The target is bacterial 6,7-dimethyl-8-ribityllumazine synthase.

Target sequence: MNQSSANTQLLDVKTQHIAFIHASWHTDIVLNCLEGFRTQMAESGYDIDKIDVFPVPGAYEIPLQAKLLAKTGQYAAIACSGLVVDGGIYRHDFVAQAVCTGLMQVQLETEVPVLTAVLTPHHFHDGDEHSEYFLRHFIKKGRELANACDGAIKLTASVKARIL

Starting minibinder sequence: SNFSYLFSFYNTLKKGGYGPGYDVWDKMSEEDRKKADELAERLKNSDDPYEQLELIKQLREIFEKYVPEYMLEVFDYFIRKVERVIAEQ

Predicted structure:
């Protein structure tokens, strides 16, 4: 391993694309998360024009699309928004658990970092999606997702450079 | 700035290639491609929320001919955002 290869990998990774997959359900939550994600990735030095966005119908579609995109070799990481868990309704927990499990498998199979937000608003009604607290909360979740994404990109690139 | 995601989505649609709904640009007529690019450029340079709203609606109208219905929610999200700005004036 040498330091030069690791630094080259990190620089190349920041010039690669990032995929963002999002559900088309609860879009005021899901897309506010994306807004926070894009803002924080830009602050971390990424070119947000290289964040490719992939809408899907719902959360069940996320793992397959993540696998297909990861296998292209075009993406340094895949970030996902669309797991909305209404606390106290355990069927939403089953879907979220299944999707998270699938995304872990994609990550391990493809060696591409896959990050997902699990979004847990207290109550979901169309009117609640317009409150200022609601908007700020999910923007903050997006920024947290971006920090995780940046960290995973850097870690993965560093490890790969050491073992090549 | 407020529309950077919309532009990233738009650029992803232009990229073409793999997956359902991601070969949209290749299927669009030349007239619709040109109009969509014109509308997107005007939107990028617009400071007027009434103009922004009209431009996003026109983009939506073009793309509804080519994309699955669930993708139109991206445009609808930004329409609602701009409508909130107008309502607060």
């Amino acid at each position: 391993m040498n330091q030069s290869s690791a630094n080259t990998q990190l620089l190349d990774v920041k010039t690669q694309h990032i995929a963002f997959i999002h559900a088309s359900w609860h879009t005021d939550i899901v897309l506010n998360c994306l807004e926070g994600f894009r803002t924080q990735m830009a602050e971390s030095g990424y070119d947000i024009d290289k964040i490719d966005v992939f809408p899907v119908p719902g959360a069940y579609e996320i793992p397959l699309q993540a696998k297909l995109l990861a296998k292209t070799g075009q993406y340094a990481a895949i970030a996902c928004s669309g797991l909305v868990v209404d606390g106290g309704i355990y069927r939403h927990d089953f879907v979220a658990q299944a999707v998270c499990t699938g995304l872990m498998q994609v990550q391990l199979e493809t060696e591409v970092p896959v990050l997902t937000a699990v979004l847990t608003p207290h109550h979901f009604h169309d009117g609640d999606e317009h409150s200022e607290y609601f908007l700020r909360h999910f923007i903050k979740k997006g920024r947290e997702l971006a920090n995780a994404c940046d960290g995973a990109i850097k870690l993965t690139a560093s490890v790969k450079a050491r073992i090549l | 700035s407020n529309f950077s995601y919309l532009f990233s989505f738009y650029n992803t649609l232009k990229k073409g290639g793999y997956g359902p709904g991601y070969d949209v640009w290749d299927k669009m007529s030349e007239e619709d491609r040109k109009k969509a690019d014109e509308l997107a450029e005007r939107l990028k340079n617009s400071d007027d929320p009434y103009e922004q709203l009209e431009l996003i609606k026109q983009l939506r109208e073009i793309f509804e001919k080519y994309v699955p219905e669930y993708m139109l929610e991206v445009f609808d999200y930004f329409i609602r955002k701009v409508e909130r700005v107008i309502a607060e004036q």

All structures and outcomes described here are computed predictions, not measurements.

The first round mutates binder Tyr5 to Phe and Glu73 to Lys. Predicted binding is far better than that of the starting design. In helix 1, Phe5 gives up the tyrosine's hydrogen bond to target His22 and its contact with Val53, keeps Leu31, Leu34 and Arg38, and adds Glu35. In helix 4, Lys73 still meets target Thr27 and now also lies against Ser24, hydrogen bonding to its backbone. Binder Phe9 gains target Val53, and binder Tyr77 bonds to Glu35. A less polar ring beside the leucines and the new hydrogen bonds may both help, but the mutations cannot be credited separately. Both are carried forward.

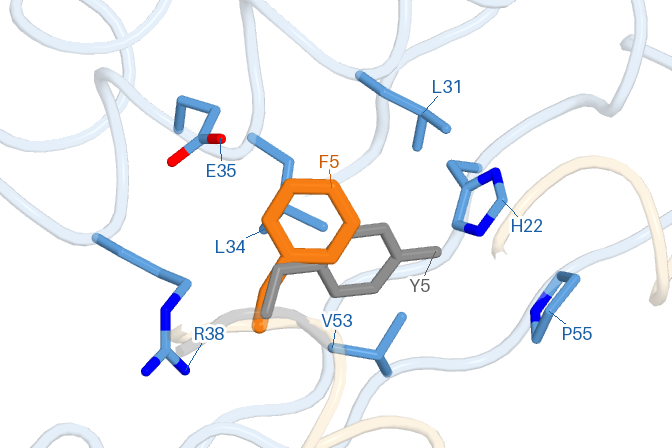
Binder Tyr5 to Phe, with the old side chain in gray, the new one in orange, and target residues including His22, Leu31, Leu34 and Arg38 in blue. The close-ups each come from a single predicted structure, whose polar contacts are dashed; only those that persist from model to model count as bonds in the text.

The second round changes binder Ser4 to Tyr and Phe5 to Tyr. By the model's reckoning, this variant is a far weaker binder than the running best. Ser4 hydrogen bonds to target Arg38 through both backbone and side chain, whereas Tyr4 only rests against it. Tyr5 keeps target Leu31 and Leu34 but loses Glu35 and Arg38. A looser hold on Arg38 is a plausible cause, and neither mutation is kept.

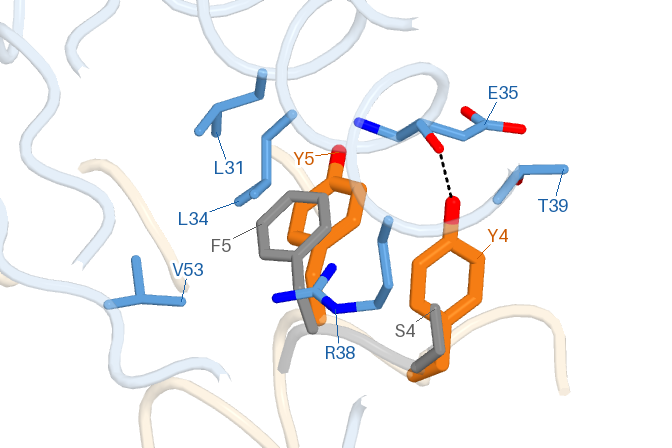
Binder Ser4 to Tyr and Phe5 to Tyr, with target Leu31, Leu34, Glu35 and Arg38.

The third round pairs binder Phe9 to Trp with Tyr77 to Leu. Predicted affinity stands far below that of the running best. Beforehand, Phe9 covers target Val53 and Pro55, while Tyr77 lies along Asp28, Leu31 and Glu35 and hydrogen bonds to Asn32 and Glu35. The variant cannot be placed reliably, so its contacts are unknown. Tryptophan may crowd the target strand, and a leucine side chain cannot form hydrogen bonds. The pair is dropped.

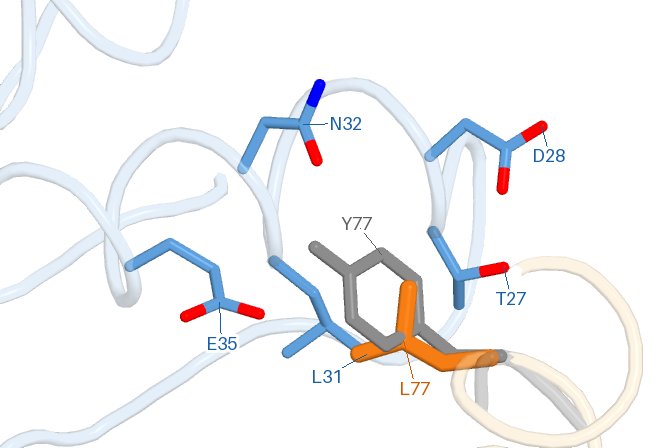
Binder Tyr77 to Leu, with the variant laid onto the earlier design's pose beside target Asp28, Leu31, Asn32 and Glu35.

The fourth round mutates binder Phe9 to Leu and Arg80 to Ser. Once these are in the sequence, affinity is expected to be lower. The smaller Leu9 reaches target Pro55 but no longer Val53. Ser80 replaces neither the arginine's salt bridge to target Asp28 nor its hydrogen bond to Thr27. Either shortened side chain could account for the decline, and the running best stands.

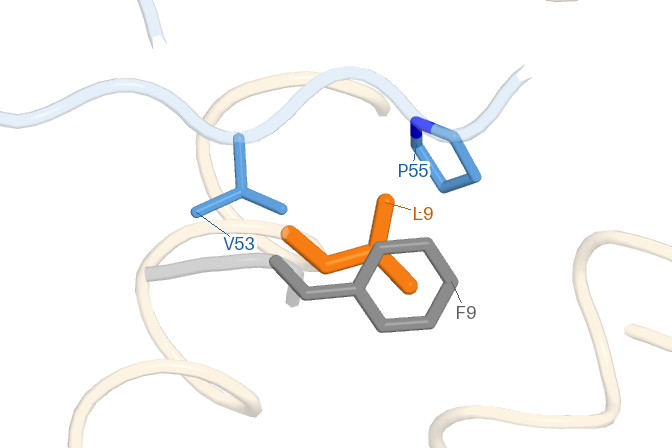
Binder Phe9 to Leu, with target Val53 and Pro55.

The fifth round changes binder Tyr22 to Glu alone. Predicted binding is about equal to that of the running best. The loop tyrosine leans on target Phe54, whereas the glutamate finds no lasting partner, and binder Tyr18 also parts from target Gln65. These contacts therefore seem to contribute little. The mutation is not adopted.

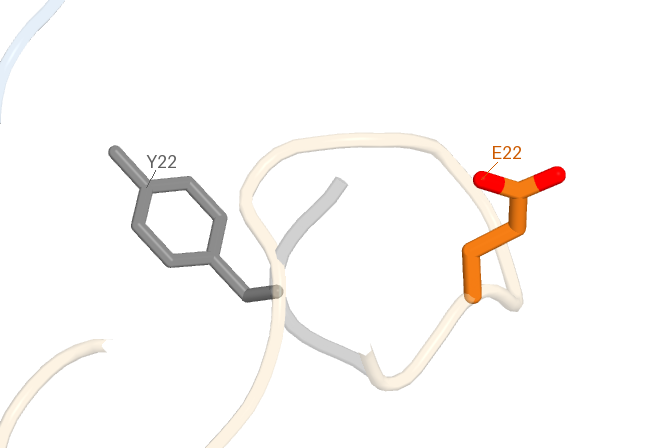
Binder Tyr22 to Glu, with the old binder laid onto the new pose and no target residue close enough to draw.

The sixth round mutates binder Lys81 to Leu. The variant is modelled as a far weaker binder than the running best. Lys81 forms a salt bridge with target Glu35, while the uncharged leucine makes no stable contact, and binder Tyr77 loses its hold on Glu35 as well. Because this is a single mutation, it suggests that charge pairing here matters and may also support the neighboring tyrosine. Lys81 stays.

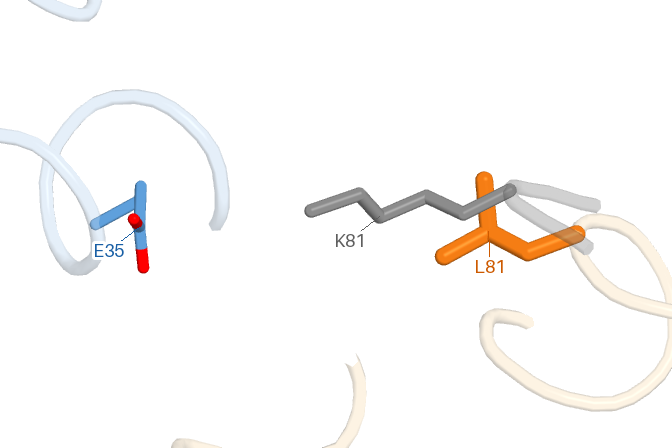
Binder Lys81 to Leu, with target Glu35.

The seventh round combines binder Asn2 to Asp with Ser4 to Ala. Computed affinity falls far below that of the running best. Asn2 only grazes target Glu35, and Asp2 has no persistent contact. Ala4 keeps the backbone hydrogen bond to target Arg38 but lacks the hydroxyl for the side-chain bond, and binder Phe5 trades target Glu35 for Val53. The missing hydroxyl, repulsion between Asp2 and the target glutamate, or both may be responsible. Neither mutation is retained.

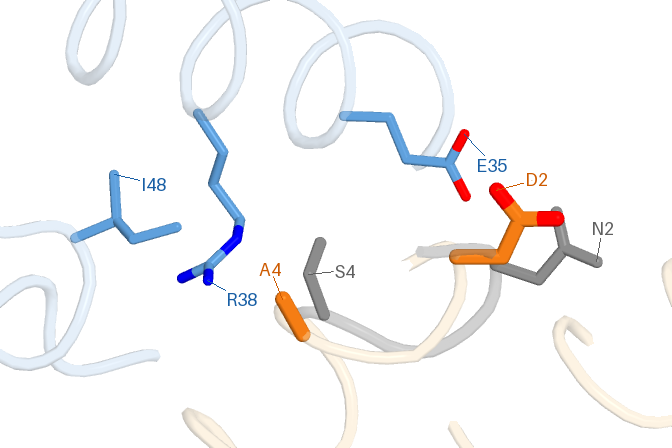
Binder Asn2 to Asp and Ser4 to Ala, with target Glu35, Arg38 and Ile48.

The eighth round changes binder Lys15 to Ala. With this mutation in place, affinity is predicted to be much lower. Lys15 reaches from a loop to form a salt bridge with target Asp52, and without it no dependable binding arrangement emerges. This charge pair probably helps fix the binder against the target strand, so the lysine remains.

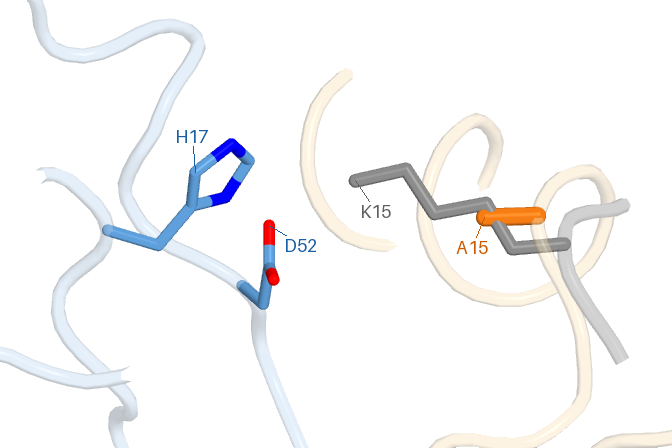
Binder Lys15 to Ala, with target His17 and Asp52.

The ninth round mutates binder Leu13 to Phe and Tyr22 to Phe. Predicted binding is far worse than that of the running best. Position 13, in helix 1, has no steady contact with the target before or after. Phe22 loses target Phe54, and binder Tyr18 loses Phe54 and Gln65. Since Glu22 sheds the Phe54 contact without evident cost, that loss at position 22 is a poor explanation. Extra bulk at position 13 may disturb the adjacent loop, though this is not tested alone. Both mutations are discarded.

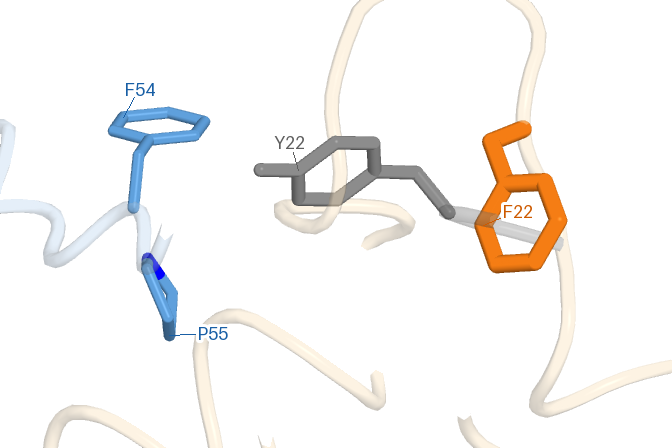
Binder Tyr22 to Phe, with target Phe54 and Pro55.

The tenth round changes binder Asn2 to His and Phe78 to His. By the model's estimate, the variant binds more weakly than the running best. His2 brushes target Glu35 much as the asparagine does, while His78, in helix 4, loses the phenylalanine's marginal contact with that residue. Binder Tyr18 again leaves target Gln65. These small changes do not explain the result, and the pair is set aside.

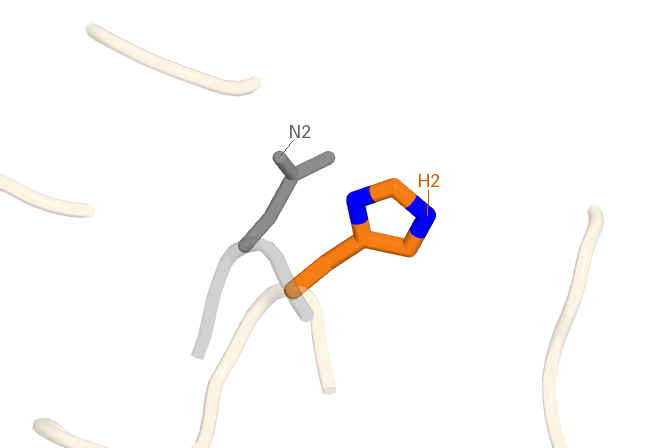
Binder Asn2 to His, with no target residue near enough to draw.

The eleventh round pairs binder Tyr22 to Asp with Tyr70 to Trp. Modelled affinity stands far below that of the running best. Tyr22 touches target Phe54, and Tyr70 nestles against Ser24, Pro55, Val56 and Pro57, with its backbone hydrogen bonded to Ser24. The variant has no trustworthy placement for comparison. As position 22 tolerates glutamate, suspicion falls on the larger ring at position 70, although aspartate may also contribute. Neither is kept.

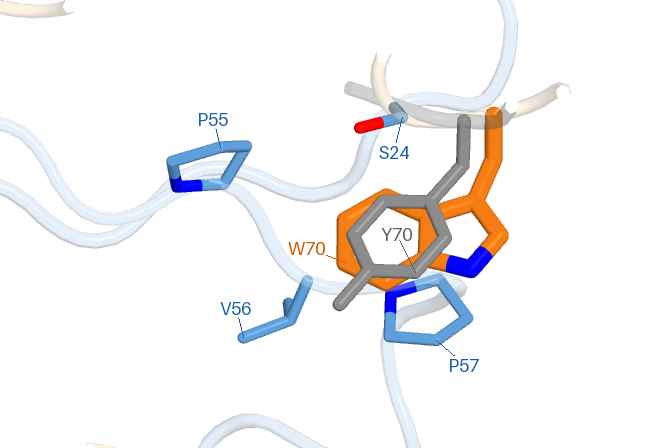
Binder Tyr70 to Trp, with target Ser24, Pro55, Val56 and Pro57.

The twelfth round mutates binder Phe5 to Asn and Lys73 to Tyr. Once both are present, affinity is expected to be far lower. Asn5 keeps target Leu31 and hydrogen bonds to Asn32 but leaves Leu34, Glu35 and Arg38. Tyr73 touches target Ser24 without bonding to its backbone and loses Thr27. The binder also shifts on the target, and its Phe9 slips off Val53. A small polar residue probably suits the leucine patch poorly, but the lost lysine bond could matter too. The running best is unchanged.

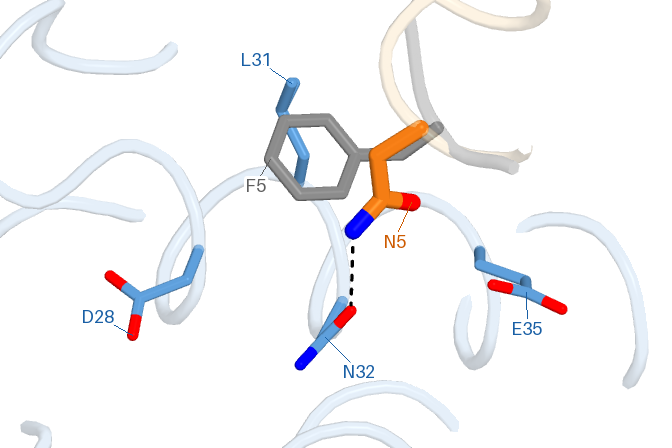
Binder Phe5 to Asn, with the old binder laid onto the new pose beside target Asp28, Leu31, Asn32 and Glu35.

The thirteenth round changes binder Tyr77 to Phe and Arg80 to Lys. Computed binding is worse than that of the running best. Phe77 sits against target Leu31 and Asn32 but, lacking a hydroxyl, forfeits the hydrogen bonds to Asn32 and Glu35. Lys80 keeps the positive charge yet holds neither target Asp28 nor Thr27. This polar stretch of helix appears to need particular hydrogen-bonding groups, beyond similar shape or charge. Both mutations are dropped.

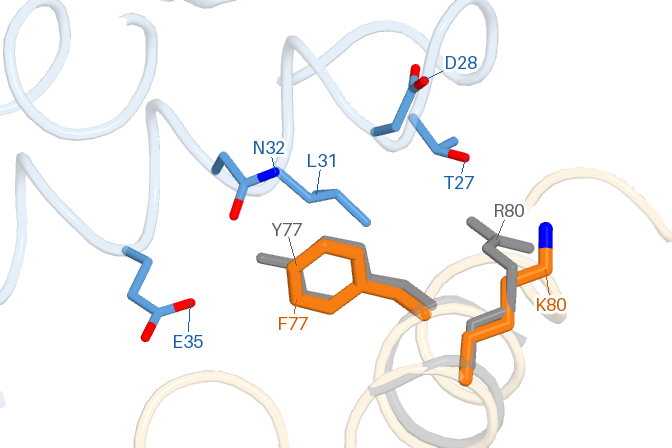
Binder Tyr77 to Phe and Arg80 to Lys, with target Thr27, Asp28, Leu31, Asn32 and Glu35.

The fourteenth round mutates binder Phe5 to Leu. By the model's reckoning, this variant is a stronger binder than the running best. Leu5 retains target Leu34, Glu35 and Arg38 but not Leu31. Binder Tyr18 leaves target Phe54 and Gln65, and binder Tyr77 loses its hydrogen bond to Glu35. These losses do not explain the gain, though a compact hydrophobic side chain may fit more easily between the helices than a ring. Leu5 is carried forward alongside Lys73.

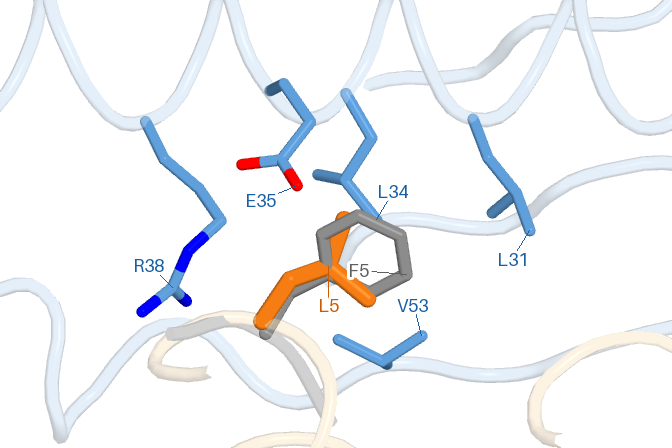
Binder Phe5 to Leu, with target Leu31, Leu34, Glu35, Arg38 and Val53.

The fifteenth round changes binder Phe78 to Tyr. Predicted affinity lies far below that of the running best. Either ring only skims target Glu35. Elsewhere, binder Leu5 gains target Leu31, but binder Ser4 loses its side-chain bond to Arg38, Phe9 its contact with Val53, and Lys73 its packing against Ser24. The added hydroxyl may act indirectly, by altering how the binder's helices sit together. Phe78 stays.

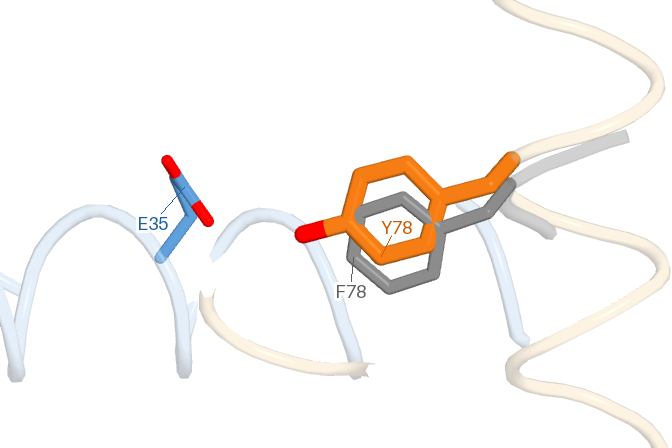
Binder Phe78 to Tyr, with target Glu35.

The best design overall comes from the fourteenth round. It differs from the start by Tyr5 to Leu and Glu73 to Lys, and is predicted to bind far better, with a confidently modelled interface.

Final sequence: SNFSLLFSFYNTLKKGGYGPGYDVWDKMSEEDRKKADELAERLKNSDDPYEQLELIKQLREIFEKYVPEYMLKVFDYFIRKVERVIAEQ

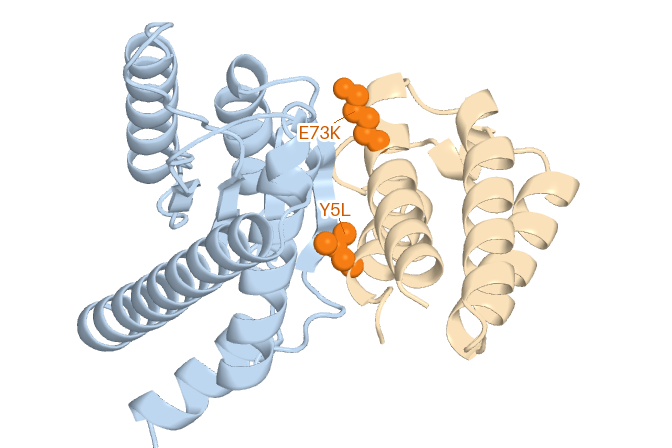
The whole final complex, with the target in pale blue, the binder in pale orange, and the side chains that differ from the start as orange spheres.

The predictions favor a binder with closely fitted hydrophobic contacts bordered by specific polar ones. Leucine is the best residue tried at binder position 5, against target Leu34, Glu35 and Arg38. Binder Phe9, Tyr70 and Met71 cover the target surface around Pro55. Small hydroxyl side chains serve helix 1, where Ser4 and Ser8 bond to target Arg38 and Thr12 to the backbone of Val53, although Ser8, Thr12 and Met71 are untested. The clearest evidence supports lysines at binder positions 15 and 81, opposite target Asp52 and Glu35. Paired mutations also point to binder Lys73 for the target's Ser24 backbone, Tyr77 for Asn32 and Arg80 for Asp28.

The predictions disfavor removing either lysine salt bridge or making binder Phe78 more polar, even though it scarcely meets the target. With less certainty, because the mutations come in pairs, they also disfavor larger rings at binder positions 9 and 70, extra bulk at 13, a polar side chain at 5, and replacing Ser4.